# Shaping a minibinder against the flavin reductase RutF

The target is FMN reductase (NADH) RutF from Pseudomonadota.

Target sequence: MQSQTLLADTPLQSPYVEKQDFRDAMARLGSAVNIITTDGPAGRAGFTASAVCSVTDTPPTLLVCLNRSASVYSVFKQNQTLCVNTLAAEHESLSNLFGGKTPMELRFSAARWSTLATGSPILHGAVVSFDCQIGQIVSVGTHDIFFCQALALTRNDDSHGLAYFDRRYHSLLKQ

Starting binder: DDDDDDLFLEEGTELEFEDADGNELRIRFFYVLRRNKDGDERVIGYILIILDENGKILFAEEIDPDDDDDFFFFF

Backbone model:
């Protein structure tokens, strides 16, 4: 069997970086930490995320990335609303609670929540909360990008921030 | 070099709270670190433990911050 013939029919090897190298590099990007929440006809859910970014202010839009295989995915997709709760320095343990597999009711019991426009849970003490309607959704690989229009927000101007860098939490001290 | 690596825990923060039934609960969080023979440390995971007021473990899990499941979305 000619090895050249077999290799010629084989798809090209990936031109992309190795998955673990990419993950190790992204862990050093430095990011805010958020708990993304929803509550609606499909139920209440929440998860920890760093893949949040502003998009435009006309209309006020941010994006949230969510793995389609995540157990919470269908709840967010069906509810069509979410809140992005940017975590304060004291929220390290809460971040880990929402980042694991702890039963959802127990996760929500560990903090205090309110609502604004959508019914999505607003975290008391968050640095900011963006209460959003989910708009356009774009699929990329394993994830969907949810473009979200902010209908209401809260701010806690006295809070210290929480950052994730090198797989550790760091406090961002307000001057 | 992997054959010589040590694993150890570093304690993170704690959180105390009351569940919906009024039970006092505590969350303990640990970094899981790997140290190679050169002394370089790397966080490879987390352990989360939820305890009742008597110290009984009610829930425990290992968290991989890079896992795509129900989680920490850090890649």
């Amino acid at each position: 069997m000619q090895s050249q013939t077999l290799l010629a029919d084989t798809p090209l090897q990936s031109p992309y970086v190795e998955k673990q190298d990419f993950r190790d590099a992204m862990a050093r990007l430095g990011s805010a930490v958020n708990i993304i929440t929803t509550d609606g006809p499909a139920g209440r859910a929440g998860f920890t995320a760093s893949a949040v970014c502003s998009v435009t202010d006309t209309p006020p839009t941010l994006l949230v990335c969510l793995n389609r295989s995540a157990s919470v995915y269908s709840v967010f997709k069906q509810n069509q609303t979410l809140c992005v709760n940017t975590l304060a320095a004291e929220h390290e343990s809460l971040s880990n609670l929402f980042g694991g597999k702890t039963p959802m009711e127990l996760r929500f019991s560990a903090a205090r929540w309110s609502t604004l426009a959508t019914g999505s849970p607003i975290l008391h003490g968050a640095v900011v909360s963006f209460d959003c309607q989910i708009g356009q959704i774009v699929s990329v690989g394993t994830h969907d990008i949810f473009f979200c229009q902010a209908l209401a927000l809260t701010r806690n101007d006295d809070s210290h921030g929480l950052a994730y860098f090198d797989r550790r939490y760091h406090s961002l001290l307000k001057q | 070099d992997d054959d010589d690596d040590d694993l150890f825990l570093e304690e993170g923060t704690e959180l105390e709270f009351e569940d919906a039934d009024g039970n006092e609960l505590r969350i303990r969080f640990f970094y899981v670190l790997r140290r190679n023979k050169d002394g370089d440390e790397r966080v490879i995971g987390y352990i989360l433990i939820i305890l009742d007021e008597n110290g009984k473990i009610l829930f425990a899990e290992e968290i991989d911050p890079d896992d795509d499941d129900d989680f920490f979305f850090f890649f």

Every structure and every change in binding described here is a computed prediction, and none has been measured.

## The binder's C-terminal loop

The first variant combines Leu48Ile, Gly55Asn and Phe72Ile, and computed binding is essentially unchanged. Binder Phe72 lies against target Thr48 and Gly99, whereas isoleucine meets Phe47 and pairs its backbone with Thr48 and Ser50. On the binder's third strand, Ile48 keeps leucine's contacts with target Asn96 and Leu97, and loop position 55 stays clear of the target. The starting design remains the running best.

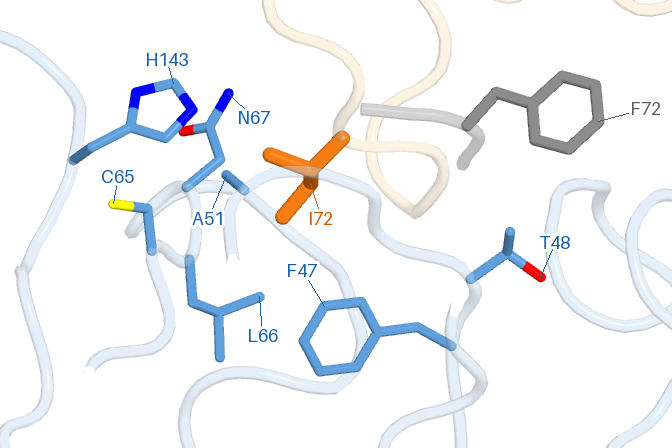
Phe72Ile near target Phe47, Thr48 and Leu66, with the old binder laid onto the new pose, the old side chain gray, the new one orange and target residues blue. Throughout, dashed lines are the polar contacts of just the one model drawn; the description keeps to bonds found in a majority of the models.

Thr13Ser, Asp70Glu and Phe72Gln together give a better predicted binder. Gln72 makes the same backbone pairing as isoleucine, rests against target Phe47, Ala49 and Leu66, and adds hydrogen bonds to His143 and the Asn67 backbone. Ser13 preserves threonine's contacts with target Glu92 and Ser93, and Glu70 still bonds to target Ser71. Glutamine's amide, able to both donate and accept hydrogen bonds, is the likeliest source of the gain, though it is not tested alone. All three substitutions enter the running best.

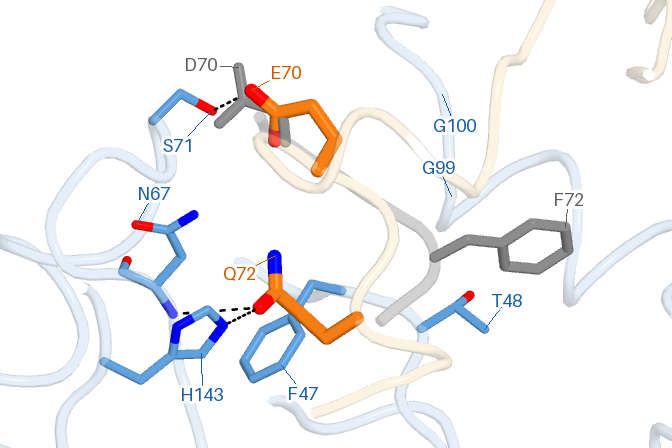
Phe72Gln and Asp70Glu, with target Phe47, Thr48, Asn67, Ser71 and His143.

With Gly12Asp, Glu70Lys and Gln72Lys, computed binding falls sharply. The complex cannot be placed reliably, so only the old contacts offer clues. Binder Gly12 grazes target Glu92, which an aspartate might repel. The lysines replace the side chains that bond to target Ser71 and His143, and bring positive charge near target Lys101. Any of these could be responsible.

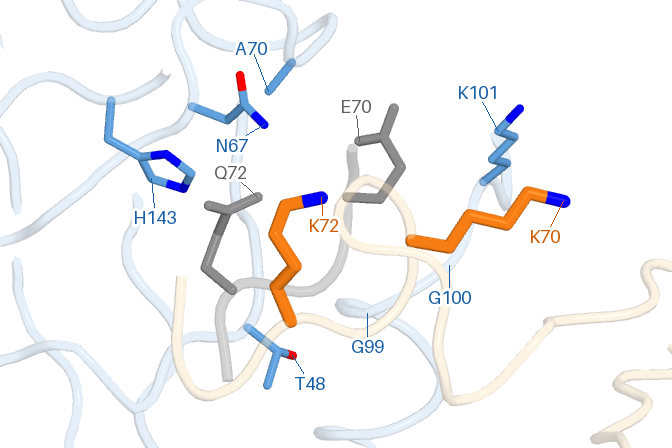
Gln72Lys and Glu70Lys, with target Thr48, Asn67, Lys101 and His143.

## The face of the binder's sheet

Phe29His, Phe59Met and Glu70Thr leave predicted binding about where it was. On the second strand, His29 keeps phenylalanine's contacts with target Glu92, Asn96 and Tyr169 and adds hydrogen bonds to the first two. Met59 touches target Pro103 as well as Thr102, while Thr70 leaves target Ser71 for Lys101 and the Gly99 backbone. New hydrogen bonds need not bring a net gain, since polar groups must give up water to form them. The running best stands.

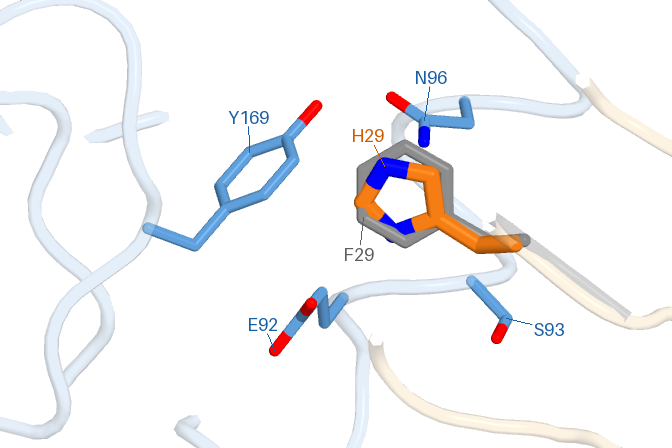
Phe29His among target Glu92, Ser93, Asn96 and Tyr169.

The variant carrying Leu33Val, Val43Glu and Leu48Tyr is a much poorer predicted binder. Tyr48 abandons leucine's place against target Asn96 and Leu97 and bonds to Thr102 instead, suggesting that a large polar ring fits this spot badly. Glu43 gains a salt bridge to target Arg168 but loses valine's contact with Arg167, and Val33 gives up a faint touch on Arg168. Binder Ser13 also slips off target Glu92.

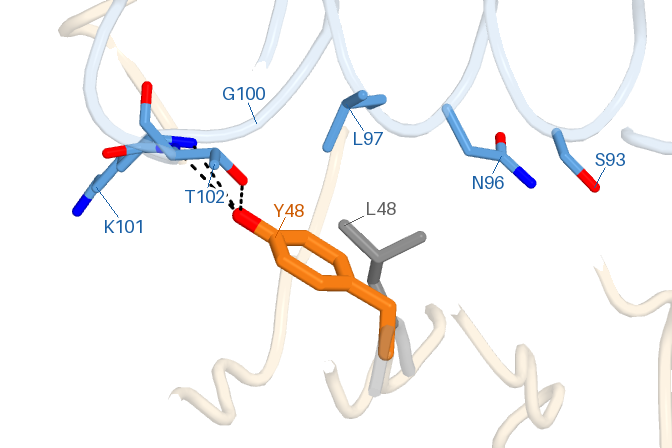
Leu48Tyr, with target Asn96, Leu97 and Thr102.

Computed binding goes down with Phe17Tyr, Ala20Val and Tyr46Trp. Binder Tyr46 hydrogen-bonds to target Tyr164 and the Arg167 backbone. Tryptophan keeps the backbone bond and spreads over Asn96, Tyr164 and Tyr169, but loses the bond to Tyr164, which broader contact may not repay. On the first strand, Tyr17 retains target Ser109 and Ala110 while letting go of Leu106. Val20, like alanine, only brushes target Ser109.

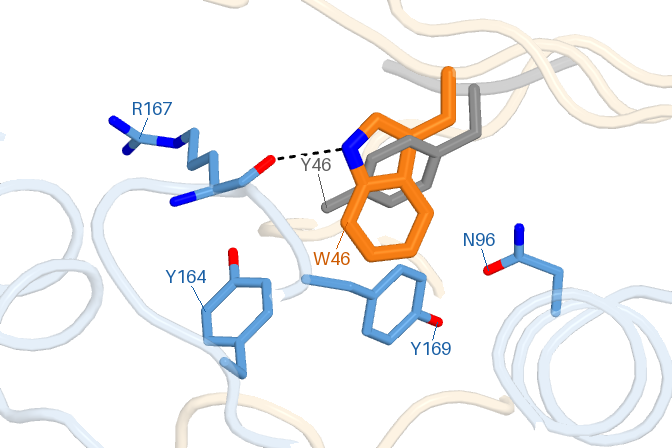
Tyr46Trp beside target Asn96, Tyr164, Arg167 and Tyr169.

## The acidic stretch and the strands

Gly12Tyr, Tyr46Glu and Asp68Tyr make a far poorer predicted binder. No dependable arrangement of the two proteins emerges. The substitutions remove the ring that meets target Tyr164 and the aspartate that forms a salt bridge with target Arg23, and they add bulk beside target Glu92. Both variants that replace binder Gly12 fare badly, but each changes well-connected residues too, so a need for glycine is unproven.

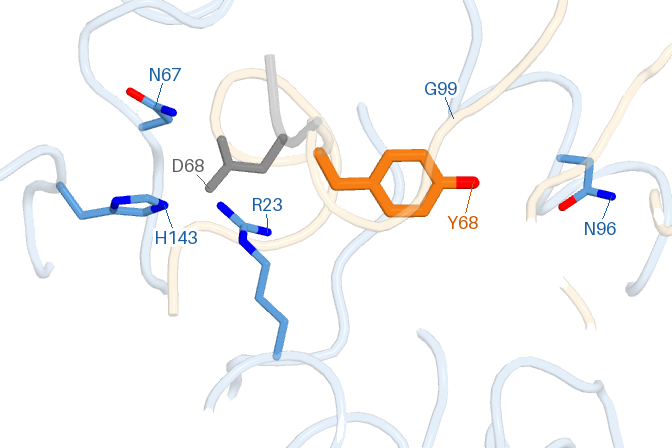
Asp68Tyr near target Arg23, Asn67 and Gly99, with the variant laid onto the earlier design's pose.

Under Phe17Ile, Leu48His and Asp68Leu, computed binding drops steeply. Ile17 holds target Leu106 and Ala110 but misses Ser109. His48 keeps target Leu97 and loses Asn96, and Leu68 retains the backbone bond to target Asn67 without the Arg23 salt bridge. Binder Gln72 also loses its pairing with target Ser50. With isoleucine tolerated at position 48, and tyrosine and histidine both in poor variants, that site appears to prefer an aliphatic side chain.

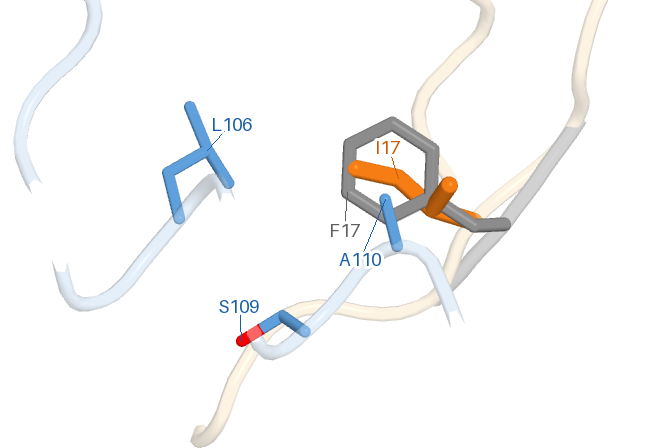
Phe17Ile against target Leu106, Ser109 and Ala110.

Glu14Ser, Glu18Leu and Asp68Asn make no appreciable difference to predicted binding. Asn68 gives up both the salt bridge to target Arg23 and the backbone bond to Asn67, and merely skims Gly99. Ser14 turns a faint contact with target Ser93 into a backbone hydrogen bond, and position 18 stays marginal beside target Ser109. Unless these changes cancel, the salt bridge is dispensable and probably does not explain the two preceding drops. The running best is kept.

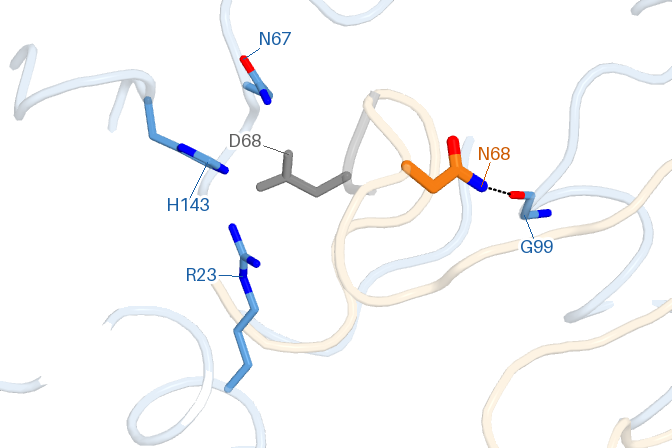
Asp68Asn, with target Arg23, Asn67 and Gly99.

Next come Ser13Pro, Tyr31Phe and Glu61Gln, and computed binding goes down a long way. The model offers no trustworthy complex, but each substitution threatens a polar contact. Proline has neither the hydroxyl nor the backbone NH of Ser13, which bonds to target Ser93. Phenylalanine lacks the hydroxyl that Tyr31 offers the backbone of target Tyr169. Glutamine removes the charge of fourth-strand Glu61, which bonds to target Thr102 and the Lys101 backbone. Their shares of the loss cannot be separated.

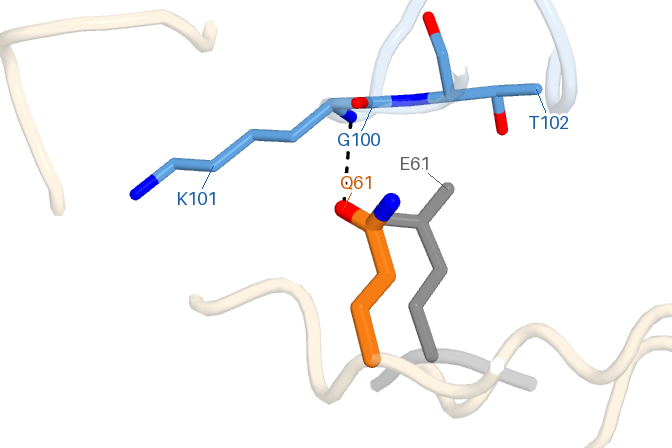
Glu61Gln at the target loop of Gly100, Lys101 and Thr102.

## The aromatic tail and its partners on the sheet

A much poorer predicted binder results from Ala20Asn, Ile27Trp and Phe73Tyr. Binder Phe73 nestles among target Val33, Thr48, Tyr164 and Tyr169. Tyrosine loses all that packing and holds on only through backbone bonds to Ser50, so the pocket may have no room for a hydroxyl. Trp27 extends from target Leu97 onto Ser93 and Asn96, perhaps crowding binder Leu48, which loses Asn96. Asn20 gains a hydrogen bond to target Glu105.

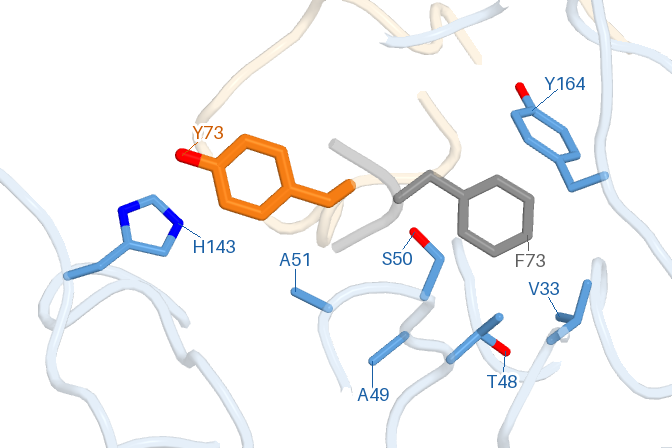
Phe73Tyr, with target Val33, Thr48, Ser50 and Tyr164.

With Leu15Gln, Phe17Tyr and Phe74Tyr, computed binding goes up. Tyr74 keeps phenylalanine's contacts with target Arg23 and Ala27, and trades Met26 for packing and a hydrogen bond with Arg167. Where Leu15 makes only glancing contacts, Gln15 bonds to the backbone of target Ala110. Tyr17 again releases target Leu106, and because it also appears in a poorer variant, the new hydrogen bonds at 15 and 74 are the more plausible contributors. This variant becomes the running best, with all three substitutions.

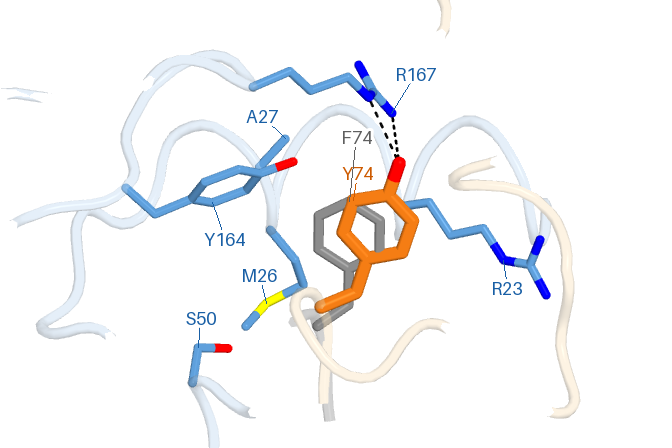
Phe74Tyr among target Arg23, Met26, Ala27 and Arg167.

Ser13Ala, Tyr31Arg and Ile63Lys yield a far poorer predicted binder. Ala13 stays against target Glu92 but loses serine's bonds to Ser93. Arg31 exchanges tyrosine's bond to the backbone of target Tyr169 for one to that of Arg167, and sets its positive charge beside Arg168. Lys63 leaves the target altogether, vacating isoleucine's place against Asn96 and Gly100. Charge repulsion and lost contacts probably act together.

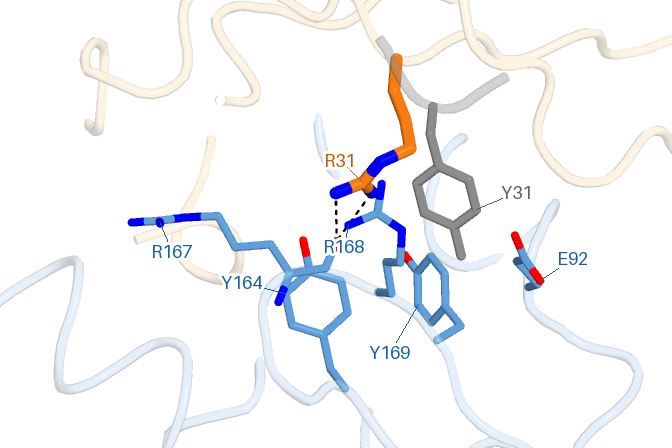
Tyr31Arg near target Arg167, Arg168 and Tyr169.

Computed binding declines with Tyr17Phe, Gln72Ile and Tyr74Phe. Ile72 touches only target Leu66, losing glutamine's contacts with Phe47 and Ala49 and its bonds to Ser50 and His143. Phe74 settles against target Met26, Ala27 and Tyr164 without the bond to Arg167, while Phe17 regains target Leu106. The result fits the idea that polar groups help at 72 and 74, although it isolates neither.

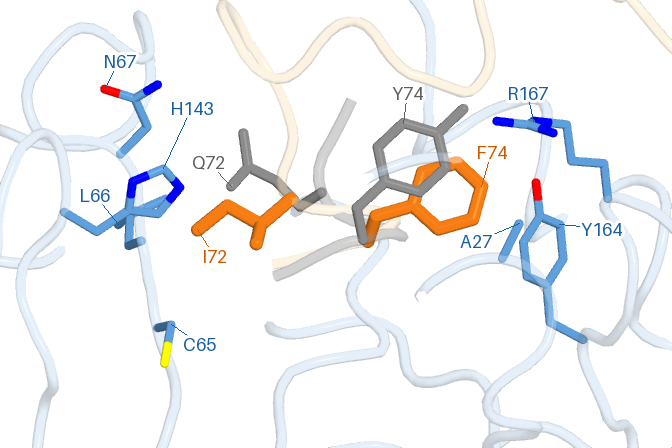
Gln72Ile and Tyr74Phe, with target Ala27, Leu66, His143, Tyr164 and Arg167.

The combination of Tyr17Phe, Tyr46Phe and Glu70Asp is a poorer predicted binder. Phe46 lies against target Asn96, Tyr164 and Tyr169 but cannot make tyrosine's hydrogen bonds to Tyr164 and the Arg167 backbone. The shorter Asp70 keeps its bonds to target Ser71 and loses contact with Lys101, and Phe17 again recovers target Leu106. Every replacement of Tyr46 comes with lower computed binding, which points to its hydroxyl, though other substitutions always accompany it.

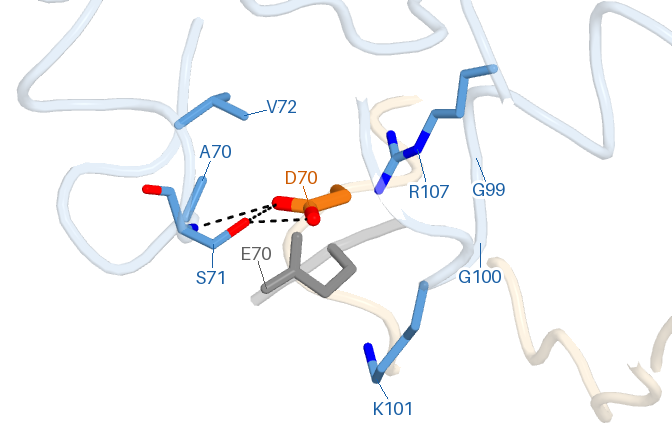
Glu70Asp, with target Ser71, Gly100 and Lys101.

## What this target wants from a binder

The best design overall carries Thr13Ser, Leu15Gln, Phe17Tyr, Asp70Glu, Phe72Gln and Phe74Tyr. It is a far better predicted binder than the starting design, and its interface is modelled with confidence.

Final binder: DDDDDDLFLEEGSEQEYEDADGNELRIRFFYVLRRNKDGDERVIGYILIILDENGKILFAEEIDPDDDDEFQFYF

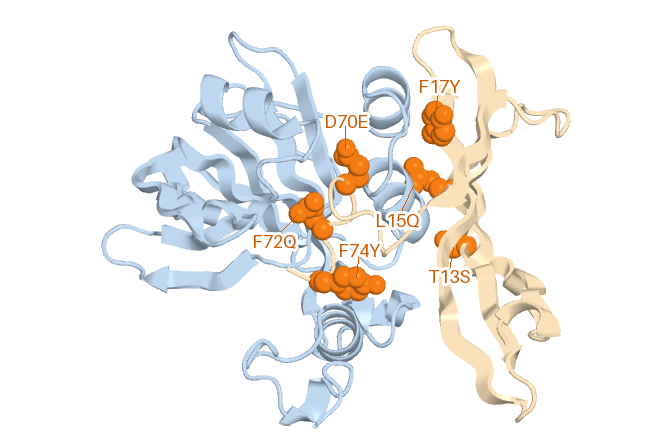
The whole final complex, with the target pale blue, the binder pale orange and side chains that differ from the start as orange spheres.

Because substitutions come in groups, the preferences at single positions are inferences. In the binder's tail, the predictions favor glutamine at 72 to bond with target His143, phenylalanine at 73 against target Thr48, Tyr164 and Tyr169, and tyrosine at 74 to reach target Arg167.

On the sheet, they favor tyrosines at 31 and 46 for hydrogen bonds to the target's Tyr164 to Tyr169 segment, and aliphatic residues at 48 and 63 around target Asn96. Glutamate suits 61, facing target Lys101 and Thr102. Along the first strand, a small hydroxyl at 13 meets target Ser93, glutamine at 15 reaches target Ala110, and an aromatic ring suits 17. Positions 14, 18, 29, 55 and 59 tolerate the changes tried, as does 68 with asparagine.

The predictions argue against added positive charge at 31, 63, 70 or 72, polar rings at 48, larger rings at 46 or 73, and the loss of hydroxyls that already have a partner on the target.